# A nanobody against a peptidase S26 domain

A tryptophan on one of the target's strands offers a broad aromatic surface for a binder to lean on. Around it lie a glutamate, a short helix and loops with both polar and hydrophobic side chains. The target is a peptidase S26 domain-containing protein from an Actinomycetes bacterium, and the binder is a nanobody.

Target sequence: MLVRALAVLLRPVVRRIEVVGVSMIPTYRPGEYVWAVRRWRPLRASVVVIVPLPEDRSREIMKRVETVTDQGVWLVGDNAQASTDSRSFGVVPIGAIRWLAYPQRLAIPNPA

Starting nanobody: QVQLQESGGGLVQAGGSLRLSCAASGSISSIAVITWYRQAPGKQREWVATMLTPDKILYASSVEGRFTLSRDNAKNTVYLQMNSLKPEDTAVYYCNLFQDGTFYWGQGTQVTVSS

Predicted starting complex, target first:
């Protein structure tokens, strides 16, 4: 009861989500859980974010910031061969990126 | 409103070169995001290259080292220099521009690379 009430009060700023799909392998694996924390800092390259999918805003995706530009943010998955990201939907407005993923992890290079 | 028109496509033998142009009817912002896509018959559209800023250009691994994206601000024109062309580069090439919250698309130019 108390734990659920506290969780409801905190949903505007923090929530737990399950990683689905393979776009962030090997850095994040399907089935693991991360925290989505309301964005509290300016975006920089390498930061992992959670954002509505531009073509279906009822779905969320987890991606890494490649570059921040004046027009918006270029997002990529760590698994380039299996990621639908800014290569498909272009830059994402900064205002649409409201959530950071925790723990933040550095990208792990895939073996060639 | 900006209108884009691609040109410079054609038939070329494998190993050859082409330079595609994308001319804009209005001003291209110095901070605009410029992307080339390509689509072969029966396939999904494929990302080729993006100029995120004048100093940050990203290329698909399939074209890196062979293709060069550039712009000429005085002519309101974007270029894609394509060298060492392969038959798998055969596609309709589309220019895409993002500025001021809006995406603009050209109608495409055909590139055919024969073996």
């Amino acid at each position: 009861m108390l734990v659920r009430a506290l969780a409801v009060l905190l949903r505007p700023v923090v929530r737990r989500i399950e990683v689905v799909g393979v776009s962030m392998i090997p850095t994040y694996r399907p089935g693991e859980y991360v925290w989505a924390v309301r964005r509290w800092r300016p975006l920089r390259a390498s930061v992992v974010v959670i954002v509505p999918l531009p073509e279906d805003r009822s779905r969320e995706i987890m991606k890494r910031v490649e570059t921040v530009t004046d027009q918006g943010v270029w997002l990529v998955g760590d698994n380039a061969q299996a990621s639908t990201d800014s290569r498909s939907f272009g830059v994402v407005p900064i205002g649409a990126i409201r959530w950071l993923a925790y723990p933040q992890r550095l990208a792990i290079p895939n073996p060639a | 409103q900006v209108q884009l028109q691609e040109s410079g496509g054609g038939l070329v033998q494998a190993g050859g070169s082409l330079r595609l142009s994308c001319a804009a009817s209005g001003s291209i912002s110095s901070i605009a995001v410029i992307t080339w896509y390509r689509q072969a018959p029966g396939k999904q559209r494929e990302w080729v290259a993006t100029m995120l800023t004048p100093d940050k250009i990203l290329y698909a691994s399939s074209v890196e080292g062979r293709f060069t994206l550039s712009r000429d601000n005085a002519k309101n024109t974007v270029y894609l220099q394509m060298n060492s062309l392969k038959p798998e580069d055969t596609a309709v090439y589309y220019c895409n521009l993002f500025q001021d919250g809006t995406f603009y698309w050209g109608q495409g130019t055909q590139v055919t690379v024969s073996s």

Structures and binding changes alike are computed, reflecting how a model rates each variant's interface rather than any measurement. Residues are numbered sequentially along each chain, not by an antibody scheme. Every mutation is in the nanobody, and each variant is compared with the parent sequence, meaning the best design so far.

## The CDR2 and CDR3 contacts

What does K56S do in CDR2, where the lysine forms a salt bridge with the target's E66? The variant is a poorer predicted binder and is dropped. Serine only grazes target T67, and the lost charge pair is the likely cost.

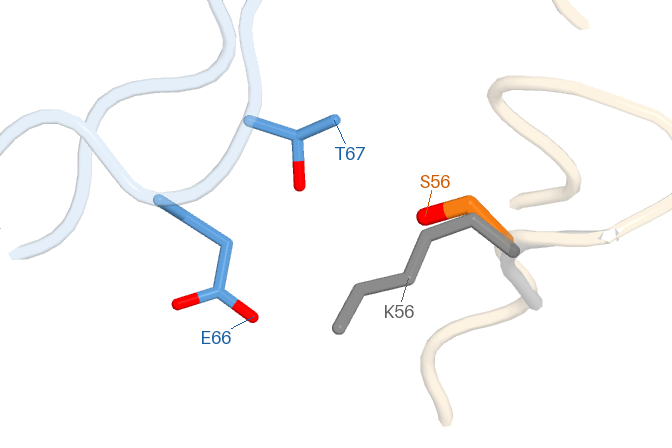
K56S near target E66 and T67, with the old side chain in gray, the new one in orange and target residues in blue. Throughout, dashed lines are the polar contacts of just the one model drawn; the description keeps to bonds found in a majority of the models.

How does K56R/F98Y fare, changing that same lysine and a CDR3 phenylalanine that rests on target Q71 and V91? The calculation favors it, and it becomes the parent sequence. Arginine keeps the salt bridge and tyrosine keeps the packing. With the same partners before and after, the contacts neither explain the gain nor assign it to one mutation.

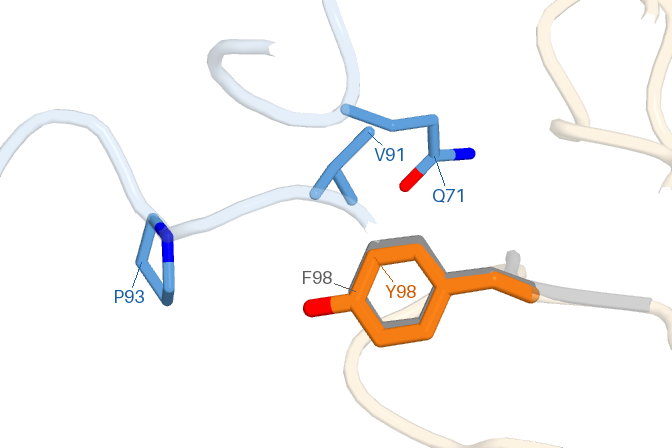
F98Y with target Q71, V91 and P93.

What follows from F103K, at a CDR3 ring lying against the target's G90? This is a better predicted binder, so K103 is carried forward. The lysine hydrogen-bonds to the backbone of target F89. An exposed backbone probably gains more from a flexible polar partner than from a ring.

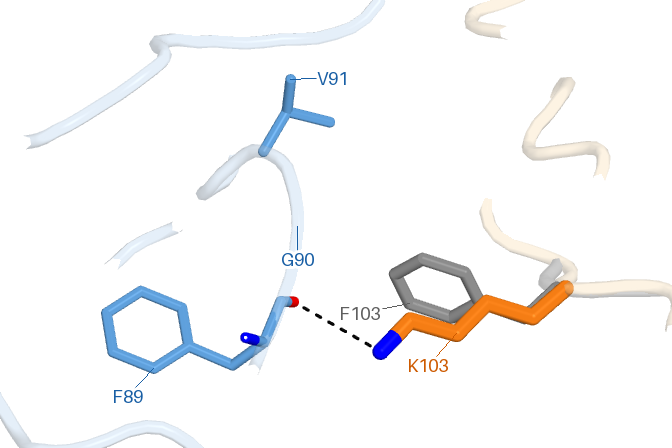
F103K with target F89, G90 and V91.

What about T53Y/L58Y in CDR2, where T53 touches target T69 and L58 sits against target E66 and W74? The pair is strongly disfavored by the calculation and is discarded. The model cannot place this nanobody with confidence, so there are no reliable new contacts to interpret. Two large rings may crowd the surface.

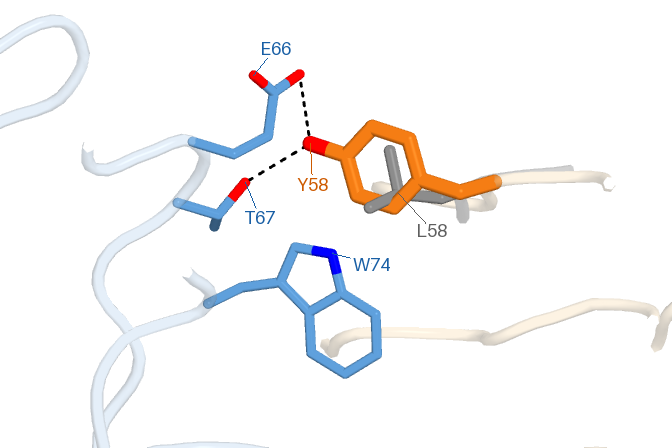
L58Y with target E66, T67 and W74.

## Around the target's Q71 loop

How does I31S/R56K compare, replacing a CDR1 isoleucine that lies on target D70 and Q71 and the arginine that meets target E66 and T67? Predicted binding is about the same, and the parent sequence stays. Serine trades packing for a hydrogen bond to Q71, while lysine retains the salt bridge. Each change may be neutral, or they may offset each other.

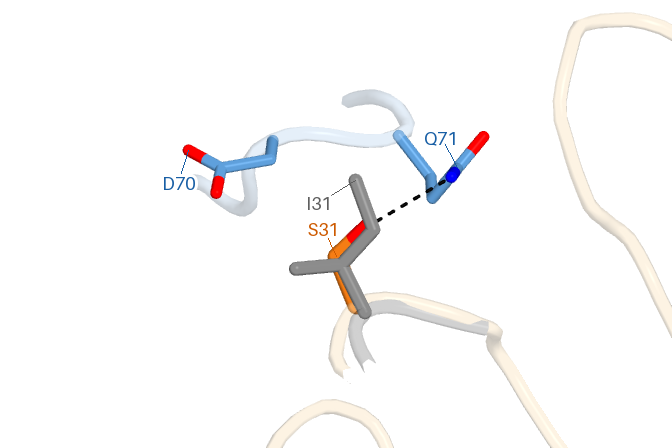
I31S with target D70 and Q71.

What is the effect of Q99G, at a CDR3 glutamine that only brushes target Q71? The calculation is essentially indifferent, and Q99 is retained. Glycine is just as marginal a contact, suggesting that this side chain contributes little.

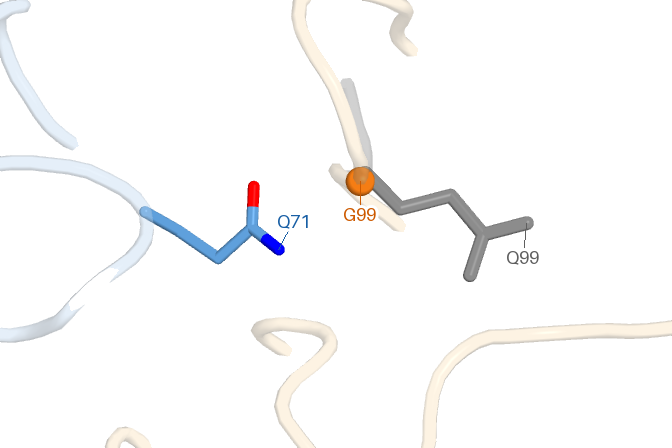
Q99G with target Q71.

## The E66 side of the site

What comes of R56L/D100Y, given that R56 contacts target E66 and T67 and the backbone of D100, in CDR3, hydrogen-bonds to target Q71? It is a much poorer predicted binder and is not kept. Leucine touches T67 but cannot form the salt bridge, while Y100 preserves the backbone bond. Elsewhere, the nanobody's I31 gains a backbone bond to Q71, but its L58 leaves E66 and its framework Y37 loses a hydrogen bond to the backbone of target R87. The missing charge is a plausible cause, though the pair does not isolate it.

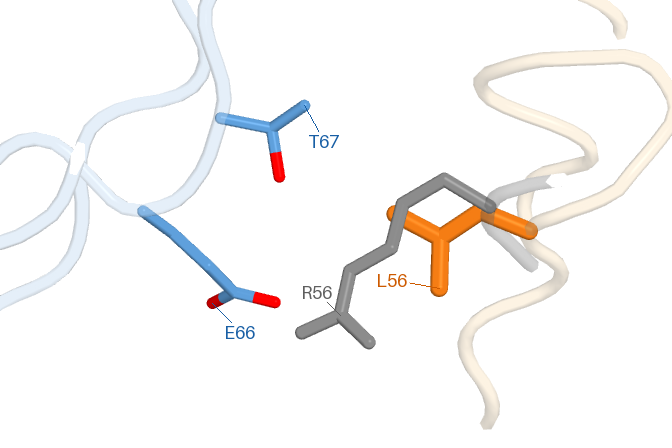
R56L with target E66 and T67.

And R56Y alone, replacing the arginine that pairs with target E66 and leans on T67? The calculation disfavors it heavily, so arginine stays. Tyrosine hydrogen-bonds to E66 and still lies against T67. Reaching the glutamate is apparently not enough: a neutral hydroxyl seems a poor substitute for a positive charge.

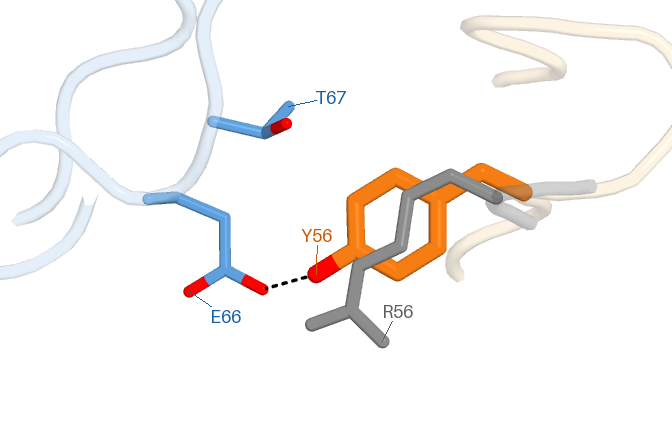
R56Y with target E66 and T67.

What does L58Y do by itself, at the leucine lying against target E66 and W74? It makes a far poorer predicted binder and is set aside. Tyrosine keeps contact with W74 and hydrogen-bonds to target T67, but the nanobody's W47 leaves W74, and its Y37 and K103 lose their bonds to the target backbone. The larger ring probably shifts the whole fit. This mutation could account for the earlier T53Y/L58Y result, leaving the effect of T53Y unknown.

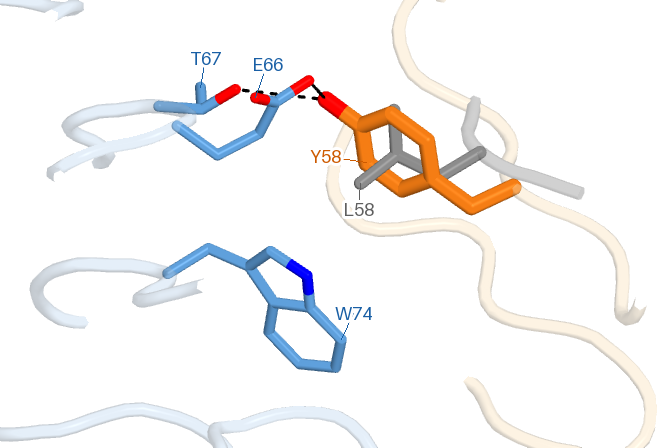
L58Y as a single mutation, with target E66, T67 and W74.

## CDR3 and CDR1 beside Q71

How does D100K/G101A turn out, when D100 holds target Q71 through its backbone and G101 scarcely reaches it? The variant is neither favored nor disfavored by the calculation, and the parent sequence stands. The backbone bond survives, and alanine stays peripheral. A bond made by the main chain may explain why even a charge reversal is tolerated.

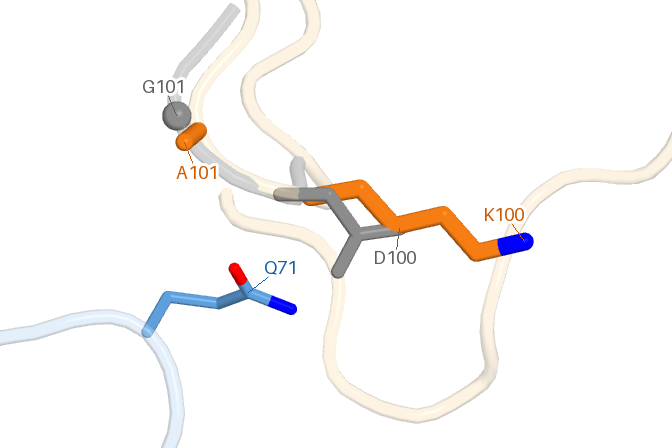
D100K/G101A with target Q71.

What happens with V33I/R56I, changing a CDR1 valine nestled against target Q71 and V91 and the arginine beside target E66 and T67? Predicted binding is much poorer, and neither mutation is kept. I33 retains both partners, but I56 touches only T67. In the nanobody, I31 also loses target D70, L58 loses E66, and D100 loses its backbone bond to Q71. Removing the salt bridge again looks costly, although extra bulk at position 33 may contribute.

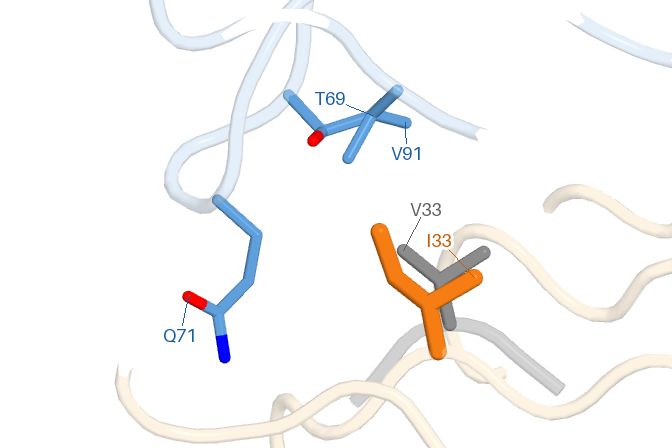
V33I with target T69, Q71 and V91.

What does A32R do at a CDR1 alanine that hardly meets target Q71? The calculation rates it about level with the parent sequence, which is retained. Arginine forms a salt bridge with target D70 and rests on Q71, and the nanobody's D100 gains a hydrogen bond to Q71. However, its I31 comes away from both D70 and Q71, and its L52 from target T69. The gains and losses appear to cancel.

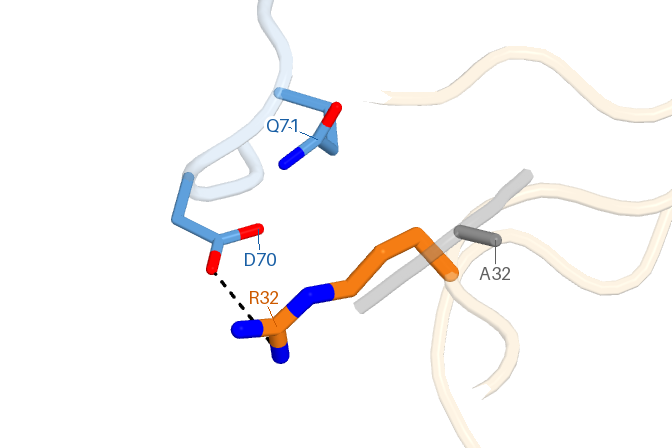
A32R with target D70 and Q71.

How about I31T, at the isoleucine lying on target D70 and Q71? This variant is favored by the calculation and becomes the parent sequence. Threonine stays against D70 and hydrogen-bonds to Q71. Its methyl and hydroxyl groups probably suit this polar loop by combining packing with bonding, whereas the earlier serine supplied only the bond.

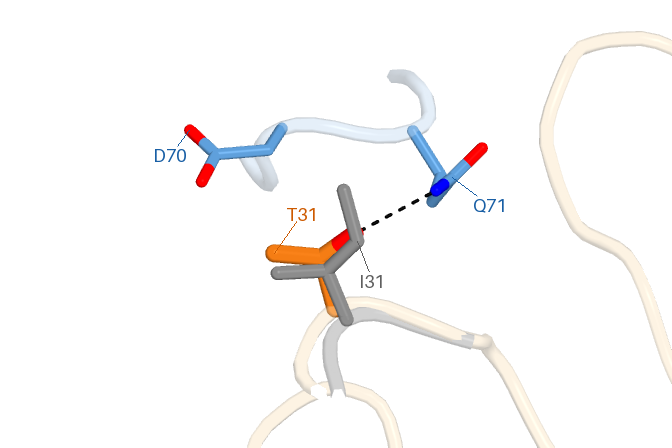
I31T with target D70 and Q71.

Where does V33S/D100R lead, with V33 resting on target Q71 and V91 and the D100 backbone bonded to Q71? The result is a far poorer predicted binder, which is dropped. Serine barely reaches V91, and the nanobody's L52 loses target T69, while R100 keeps the backbone bond. Since position 100 accepted lysine in another pair, lost packing at position 33 is the likelier cause.

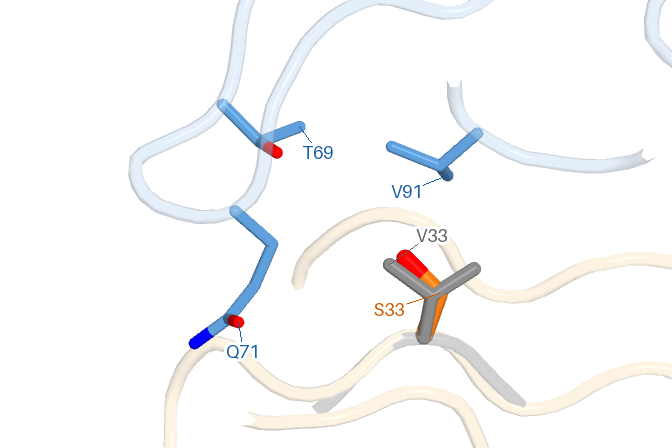
V33S with target T69, Q71 and V91.

What does V33T alone do to the valine's contact with target Q71 and V91? It is disfavored by the calculation, so valine remains. Threonine has nearly the same shape, yet only skims both residues. Swapping a methyl for a hydroxyl presumably weakens the hydrophobic fit beside V91.

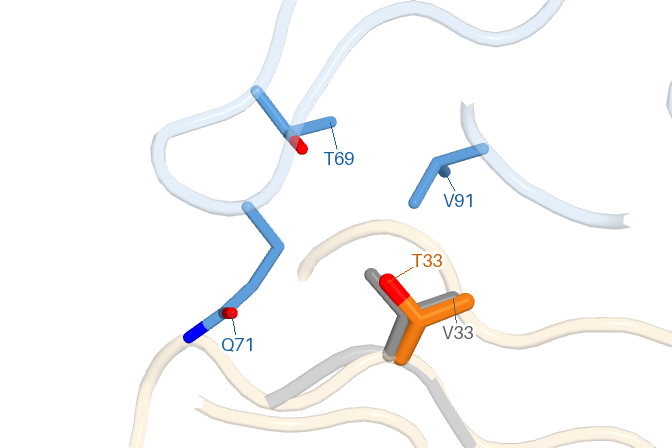
V33T with target T69, Q71 and V91.

## Against W74

What changes with T50V, at a CDR2 threonine resting on target W74? Predicted binding hardly moves, and T50 stays. Valine rests on the same ring, while the nanobody's R56 picks up target T67 and its L58 loses W74. Either small branched side chain seems to fit.

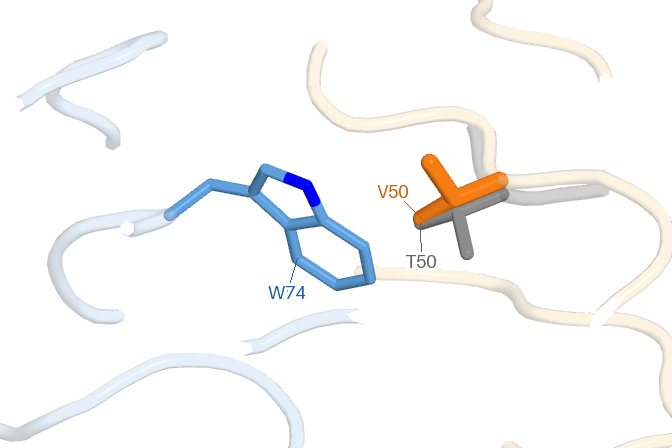
T50V with target W74.

## The whole interface

The best design carries I31T/K56R/F98Y/F103K. It is a far better predicted binder than the starting nanobody, and its interface is modelled with confidence.

Final nanobody: QVQLQESGGGLVQAGGSLRLSCAASGSISSTAVITWYRQAPGKQREWVATMLTPDRILYASSVEGRFTLSRDNAKNTVYLQMNSLKPEDTAVYYCNLYQDGTKYWGQGTQVTVSS

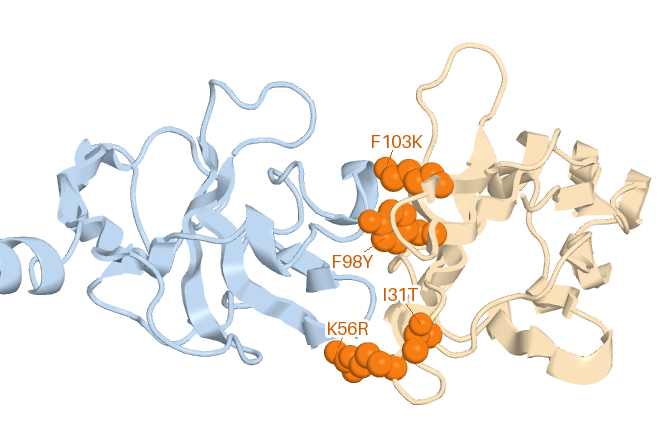
The final complex, with the target in pale blue, the nanobody in pale orange and the side chains that differ from the start as orange spheres.

On the target's strands, the predictions favor a long, positive side chain at nanobody position 56, arginine or lysine, paired with E66. Every variant without that charge fares worse. Target W74 is covered by the nanobody's W47, T50, L52 and L58, where leucine at 58 is strongly preferred to tyrosine. The nanobody's Y37 bonds to the backbone of target R87, though neither it, W47 nor L52 is tested by mutation.

On the target's loops, the predictions favor threonine at nanobody position 31 beside D70 and Q71, and hydrophobic valine at 33 against Q71 and V91, where the final design also places an aromatic ring from position 98. Lysine at 103 suits the backbone of target F89. Positions 99 to 101 look more tolerant, with 100 contributing through its backbone. The changes to avoid are a neutral residue at 56, a bulky ring at 58 and a small polar side chain at 33.